Client: The target is spermidine synthase from Bacteroidota, possibly a single domain: METKTKILAAKIHNLRFWVSECNPEVLQIIFQEYLEQVKFVILNFSDYHFPVQGYTAFWLLAESHLAIHSFPDKGWSYIELSSCNKQKSDDFLNLVKASKLKVKWNGKGVEICSPE

The starting design is a 70-residue minibinder: SRRALERLARRGIYVLRFHLPRAMITEEQRRAFERYVGDFLRRRLGAREITLERTPGPEYITLTFRFRLR

The predicted pose of the binder on its target:
């Protein structure tokens, strides 16, 4: 008889947006504070300054990750949050919406990640 | 924190996925980011069996890292 495949997948809530801020220290302070206010558990933080220009930052969280990519020559930084936790993702989104950052939204979505 | 790392170590296969905007990021920046994340996983987390899959799309190139901690 037919087999109805039960897909065992994690729902990943993804936020992608641009901010008109490229200063690495400002970005780091703002988004570190948002992660803490939302109560994400920060496992690790790393960043890298590109030799000519540009900056990237990465927070590893217990069930999520946040990435920043700055493009100073364009005047924008790209922000991406991916989280298994819908409520924390929504709370983070609300903090960004309530902020004084100049924001251009690029995407909000849910992804299905198959276990092996 | 040590407790959080122990929890990660017990989980098996882990996935980090990034959607990089194709119009803004250069190939050089993408490769540097791939090396940066790969080095972080290996050196900081002690990750093993690290694989990277690149999936090009119309707006994004999607990078999917899969790895084990033990």
């Amino acid at each position: 008889m037919e087999t109805k495949t039960k897909i065992l997948a994690a729902k990943i809530h993804n936020l992608r947006f641009w901010v008109s801020e490229c200063n690495p220290e400002v970005l780091q302070i703002i988004f570190q504070e948002y992660l803490e206010q939302v109560k994400f558990v920060i496992l690790n933080f790393s960043d890298y300054h590109f030799p000519v220009q540009g900056y990237t930052a990465f927070w590893l969280l217990a069930e999520s990750h946040l990435a920043i990519h700055s493009f100073p020559d364009k005047g924008w930084s790209y922000i991406e949050l991916s989280s298994c936790n819908k409520q924390k993702s929504d709370d983070f989104l609300n903090l960004v919406k309530a902020s004084k950052l100049k924001v251009k939204w690029n995407g909000k979505g849910v992804e299905i990640c198959s276990p092996e | 924190s040590r407790r959080a790392l122990e929890r990660l170590a017990r989980r098996g296969i882990y996935v980090l996925r990034f959607h990089l905007p194709r119009a803004m990021i250069t190939e050089e920046q993408r490769r540097a980011f791939e090396r940066y994340v790969g080095d972080f996983l290996r050196r900081r987390l002690g990750a093993r069996e690290i694989t990277l899959e690149r999936t090009p799309g119309p707006e994004y190139i999607t990078l999917t890292f899969r790895f084990r901690l033990r």

How does it sit?

Consultant: The binder's first strand makes backbone hydrogen bonds to target His65, Tyr78 and Glu80. Its second helix lies across the target's sheet, from Phe50 to Leu60, and the intervening loop meets target Trp18 and Phe71. All structures and binding changes here are computed predictions, not experimental observations.

Client: What comes of leucine in place of the binder's Arg17 and arginine in place of Gln29?

Consultant: Predicted binding is much stronger, and this mutant becomes the parent sequence. On the first strand, Leu17 trades a salt bridge with target Glu111 for packing against Glu111 and Cys113, adding a backbone hydrogen bond to Ser82. On the second helix, Gln29 only grazes target Phe50 and Phe71, whereas Arg29 rests against both and hydrogen-bonds to the backbone of Tyr55 and Ser70. Arginine suits aromatic rings and backbone oxygens, though either edit could drive the gain.

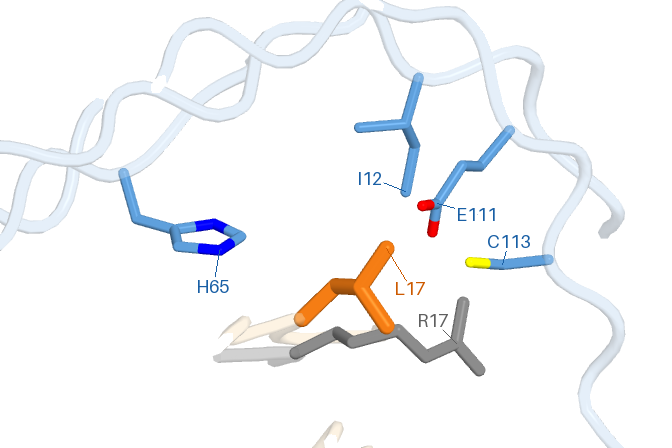
Leucine (new, orange) in place of Arg17 (old, gray), with target His65, Glu111 and Cys113 (blue). Only one of the repeated predictions is pictured each time, with dashes for its possible hydrogen bonds; the text counts only contacts that most of the models share.

Client: And phenylalanine in place of Tyr14, with leucine in place of Phe18?

Consultant: This mutant is expected to be a much weaker binder. Phe14 picks up target Leu8, but further along the strand, Leu18 keeps only target His65, where Phe18 also covers Phe58 and Ala67. That thinner packing may contribute here.

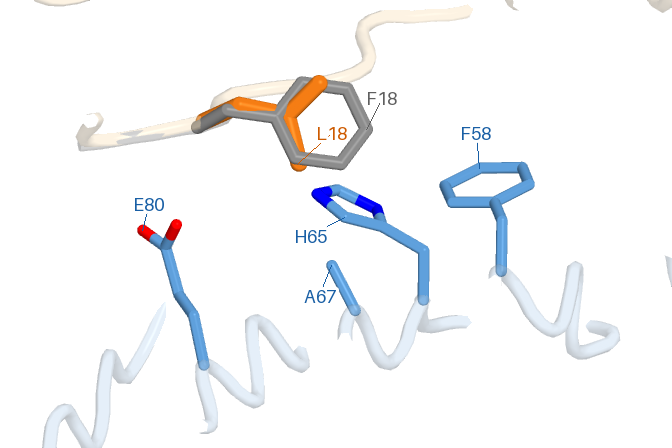
Leucine in place of Phe18, with target Phe58, His65 and Ala67.

Client: What about isoleucine in place of Leu16 and alanine in place of Arg68?

Consultant: The pair is computed to be unfavorable. Ile16 keeps target His65 but loses Phe58, perhaps because it branches closer to the strand's backbone. Loop position 68 has no lasting contact either way.

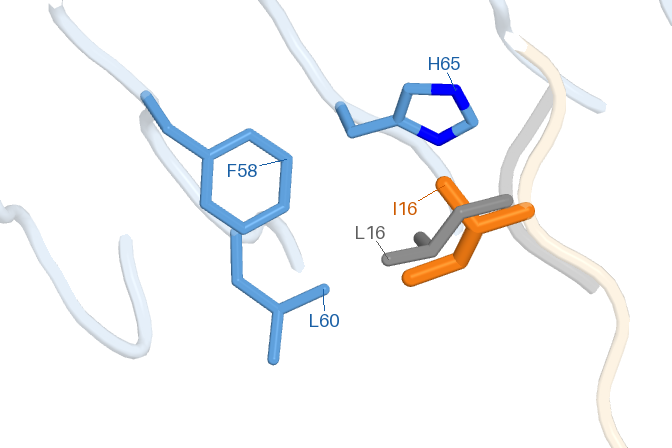
Isoleucine in place of Leu16, with target Phe58, Leu60 and His65.

Client: How about asparagine in place of Leu16 and histidine in place of Phe18?

Consultant: Predicted binding is much weaker. Asn16 hydrogen-bonds to target His65 but loses Phe58, while His18 loses target Ala67. Burying polar groups on this largely hydrophobic patch probably costs more than the new bond repays.

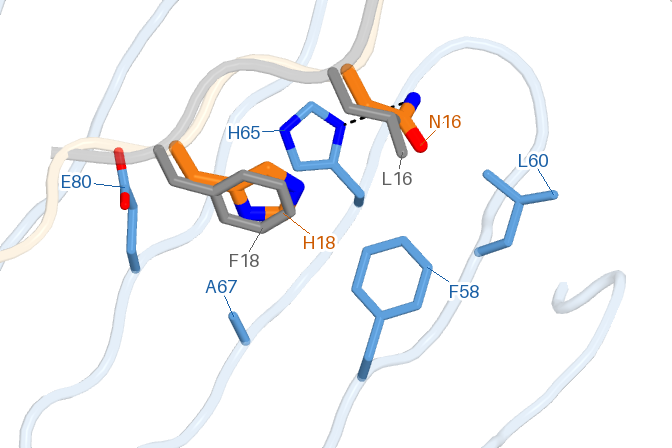
Asparagine in place of Leu16 and histidine in place of Phe18, with target Phe58 and His65.

Client: Suppose we have phenylalanine in place of Tyr14, arginine in place of Leu17 and leucine in place of Tyr36?

Consultant: That is computed to be favorable, and all three enter the parent sequence. On the second helix, Leu36 gives up tyrosine's hydrogen bonds to target Ser46 and Asp47, still touches both, and swaps Tyr48 for Thr56 and Ala57. A smaller side chain may seat the helix better, though no edit is isolated. Phe14 has no stable contact, and the restored Arg17 keeps just its backbone bond to target His65. The design evidently can do without Leu17.

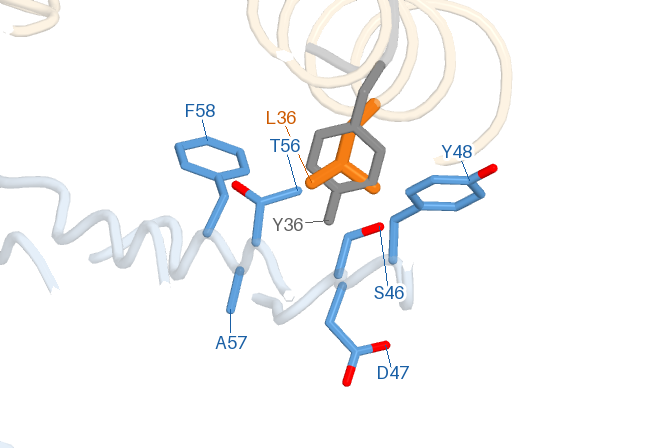
Leucine in place of Tyr36, with target Ser46, Asp47, Thr56 and Ala57.

Client: What follows from leucine in place of Phe18 and glutamate in place of Arg44?

Consultant: The mutant is expected to be a weaker binder. Leu18 again lacks target Ala67. On the second helix, Glu44 preserves the hydrogen bond to target Asn44 but reverses the charge, so either edit could be responsible.

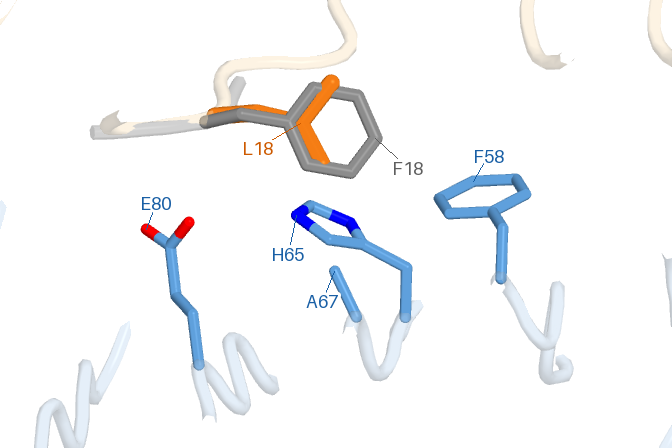
Leucine in place of Phe18, with target Phe58, His65, Ala67 and Glu80.

Client: And glycine in place of Arg11, with valine in place of Phe40?

Consultant: Predicted binding is stronger, making this the parent sequence. Loop position 11 only skims the target before and after. On the second helix, Val40 keeps target Asn44 and Phe58 but gives up Leu60, while binder Leu5 gains target Leu43. These contacts don't clearly explain the improvement.

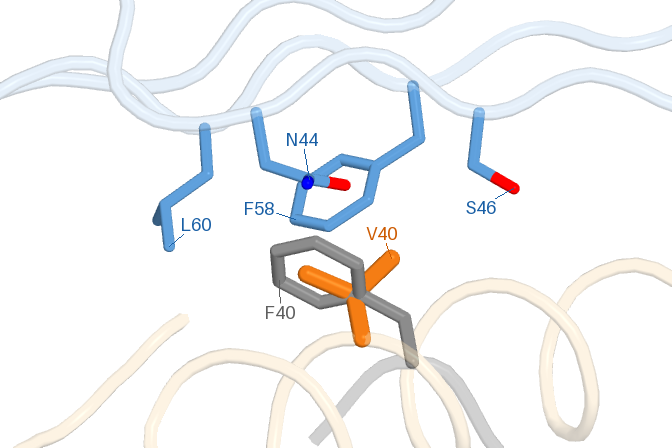
Valine in place of Phe40, with target Asn44, Phe58 and Leu60.

Client: What about aspartate in place of Gly11, tyrosine in place of Leu16 and phenylalanine in place of His19?

Consultant: Predicted binding is about the same, so the parent sequence stays. Asp11 has no steady partner, and Tyr16 adds target Phe58. Phe19 retains the strand's backbone bonds and lies against target Asn14, Arg16 and Glu111, but loses histidine's side-chain hydrogen bonds to Glu80 and Glu111. Added packing may offset that loss.

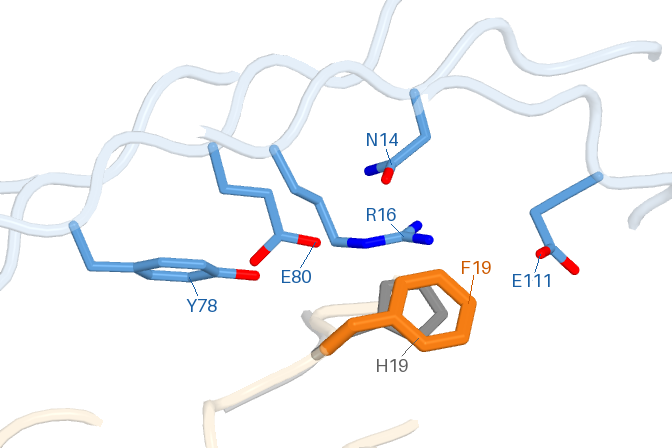
Phenylalanine in place of His19, with target Asn14, Arg16, Glu80 and Glu111.

Client: How does tryptophan in place of Leu8 fare with leucine in place of Phe18?

Consultant: It is computed to be roughly neutral. On the first helix, Trp8 touches target Glu63 instead of Cys84. Leu18 again loses target Ala67, but binder Phe33 gains target Phe58, so the cost of removing the ring may depend on its surroundings.

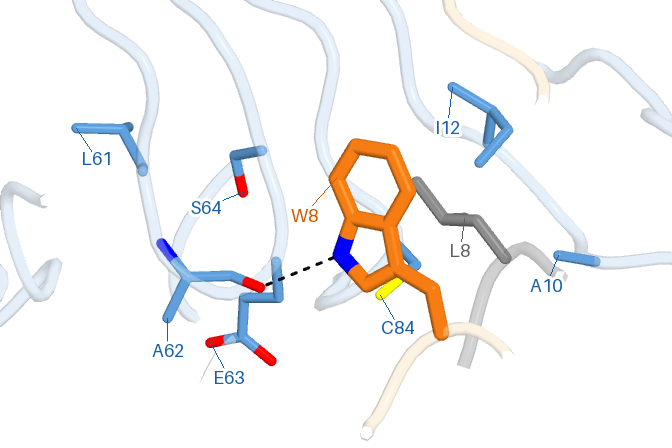
Tryptophan in place of Leu8, with target Glu63 and Cys84.

Client: And tryptophan in place of Leu8 with alanine in place of Met24?

Consultant: This is expected to be a comparable binder. Trp8 keeps target Cys84 and adds Ala10 and Ile12. In the loop, Ala24 holds target Trp18 and Phe71 but cannot reach Lys74. The effects could be small or could cancel.

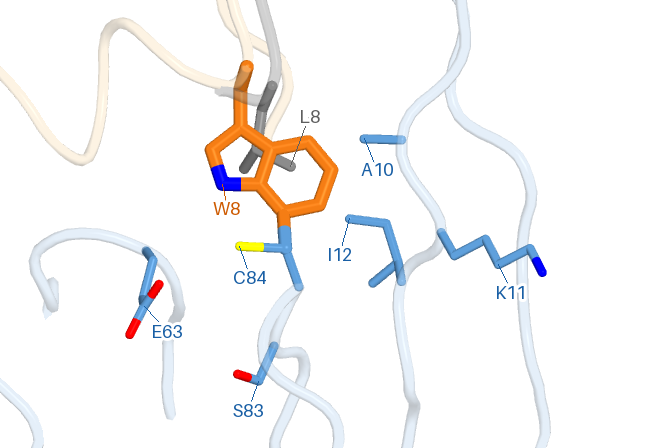
Tryptophan in place of Leu8, with target Ala10, Ile12 and Cys84.

Client: What of tyrosine in place of Phe33 and phenylalanine in place of Leu36?

Consultant: Predicted binding is weaker. Tyr33 trades target Ala67 for Thr56, and Phe36 trades target Ala57 for Tyr48 and Phe58. Their helix neighbors Ala32, Val37 and Val40 all lose contacts, suggesting that the extra bulk disturbs the helix's fit.

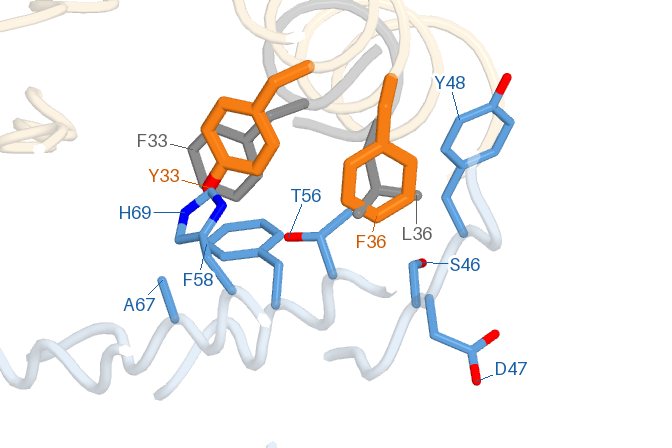
Tyrosine in place of Phe33 and phenylalanine in place of Leu36, with target Tyr48, Thr56 and Phe58.

Client: What happens with glutamate in place of Arg3 and tyrosine in place of Phe14?

Consultant: Computed binding is essentially unchanged. Neither position, on the first helix and first strand respectively, engages the target consistently before or after, which probably explains the indifference.

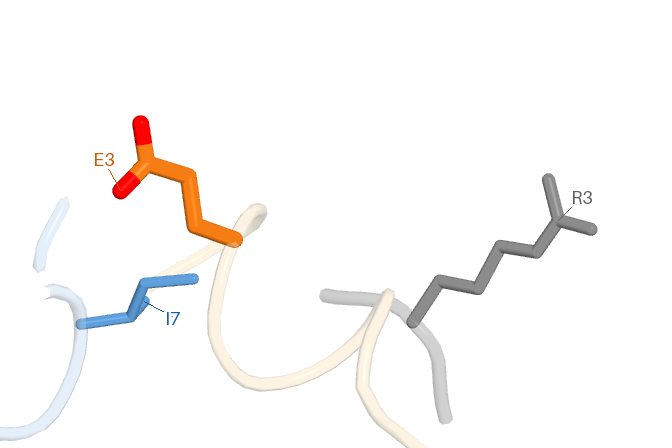
Glutamate in place of Arg3, with target Ile7 and the old binder overlaid on the new pose.

Client: And threonine in place of Leu8, valine in place of Arg10 and threonine in place of Val15?

Consultant: Together they are computed to be about neutral. Thr8 meets target Glu63 rather than Cys84, loop residue Val10 lets go of target Pro115, and Thr15 loses valine's glancing contacts. Binder Leu16 gains target Phe58. The peripheral contacts appear exchangeable.

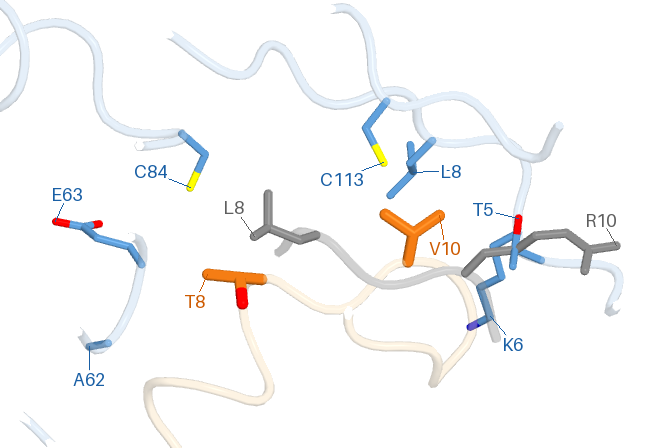
Threonine in place of Leu8 and valine in place of Arg10, with target Lys6, Glu63 and Cys84.

Client: How about tyrosine in place of Ala4, isoleucine in place of Leu5 and leucine in place of Ala9?

Consultant: Predicted binding hardly changes, although the pose shifts. Leu5's contact with target Leu43 disappears, as do the alanines' faint ones, and none of the replacements settles against the target. The first helix and adjoining loop seem to contribute little.

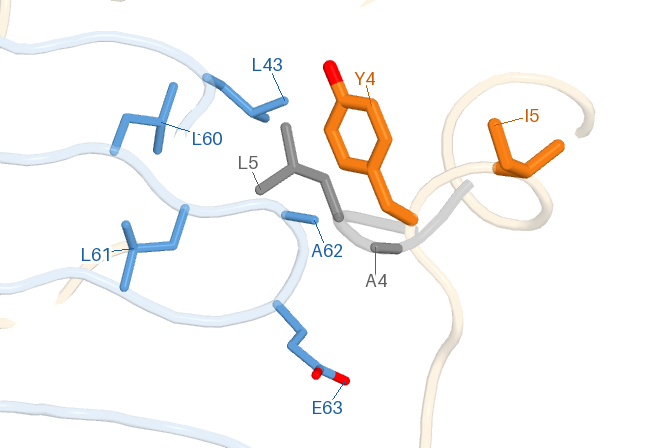
Tyrosine in place of Ala4 and isoleucine in place of Leu5, with target Leu43, Ala62 and Glu63.

Client: What about glycine in place of His19 and phenylalanine in place of Val40?

Consultant: The pair is computed to be strongly unfavorable. Gly19 keeps the backbone bonds but loses packing against target Arg16 and Glu80, along with side-chain bonds to Glu80 and Glu111. Glycine may also loosen the strand. Phe40 regains target Leu60, yet undoes part of an earlier favorable pair and may share the blame.

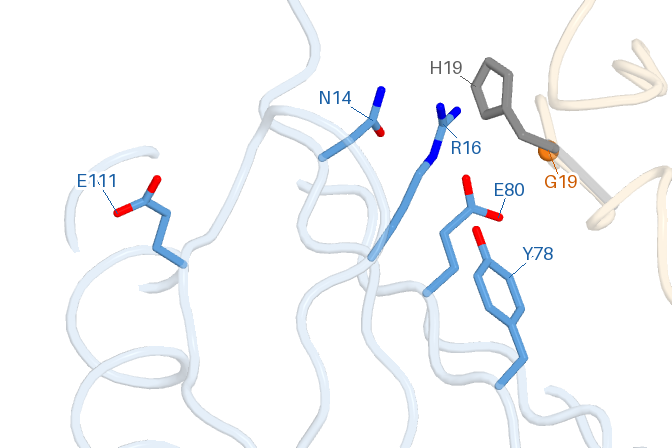
Glycine in place of His19, with target Arg16, Tyr78, Glu80 and Glu111.

Client: And arginine in place of Leu8, alanine in place of Val37 and valine in place of Arg44?

Consultant: This mutant is expected to bind about as well as the parent sequence. Arg8 leaves target Cys84 and merely brushes Pro115. On the second helix, Ala37 still touches target Phe58, and Val44 keeps target Asn44 while adding Leu60, so coverage of the sheet seems preserved.

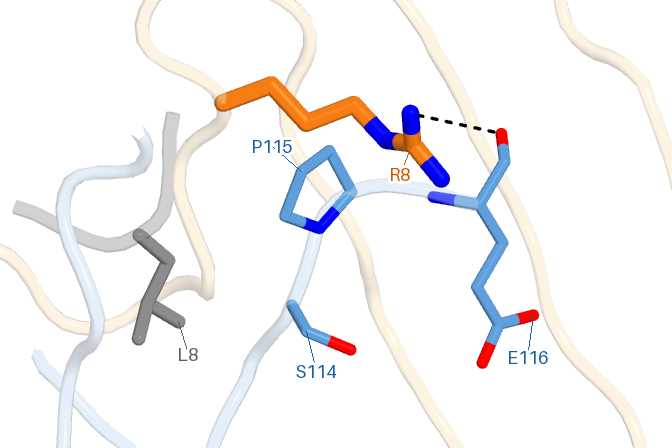
Arginine in place of Leu8, with target Pro115 and the old binder overlaid on the new pose.

Client: Which design is best overall?

Consultant: The parent sequence as it now stands: SRRALERLARGGIFVLRFHLPRAMITEERRRAFERLVGDVLRRRLGAREITLERTPGPEYITLTFRFRLR

It carries glycine in place of Arg11, phenylalanine in place of Tyr14, arginine in place of Gln29, leucine in place of Tyr36 and valine in place of Phe40. Its predicted binding is much stronger than the starting design's, and its interface is modelled with confidence.

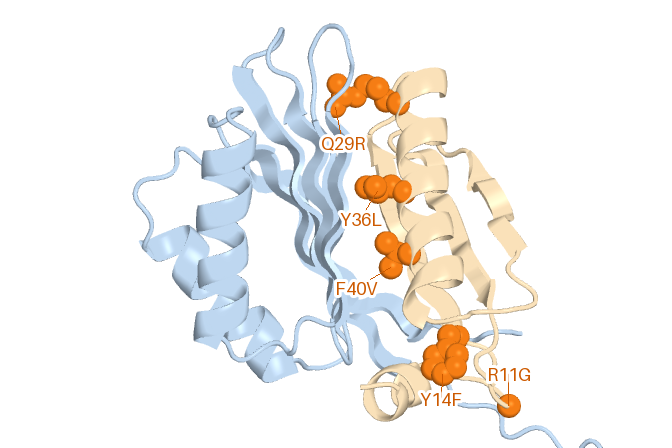
The final complex, with the target pale blue, the binder pale orange and side chains differing from the start as orange spheres.

Client: So what does this target want from a binder?

Consultant: Because the edits come in groups, each preference is an inference. The predictions favor a strand bonded through its backbone to target His65, Tyr78 and Glu80. It should present leucine or tyrosine at binder position 16, and preferably phenylalanine at 18, to the patch around target Phe58 and His65. At binder position 19 they favor a ring against target Arg16, with histidine also supplying hydrogen bonds.

On the second helix, they favor Arg29 against target Phe50 and Phe71, Phe33 against target Ala67 and His69, and compact hydrophobic residues at binder positions 36 and 40. The first helix tolerates varied side chains. The combinations they disfavor most clearly put polar residues at both 16 and 18, extra bulk at 33 and 36, or glycine at 19 with phenylalanine at 40. Isoleucine at 16 is suspect, and leucine at 18 is a risk, tolerated in only one setting.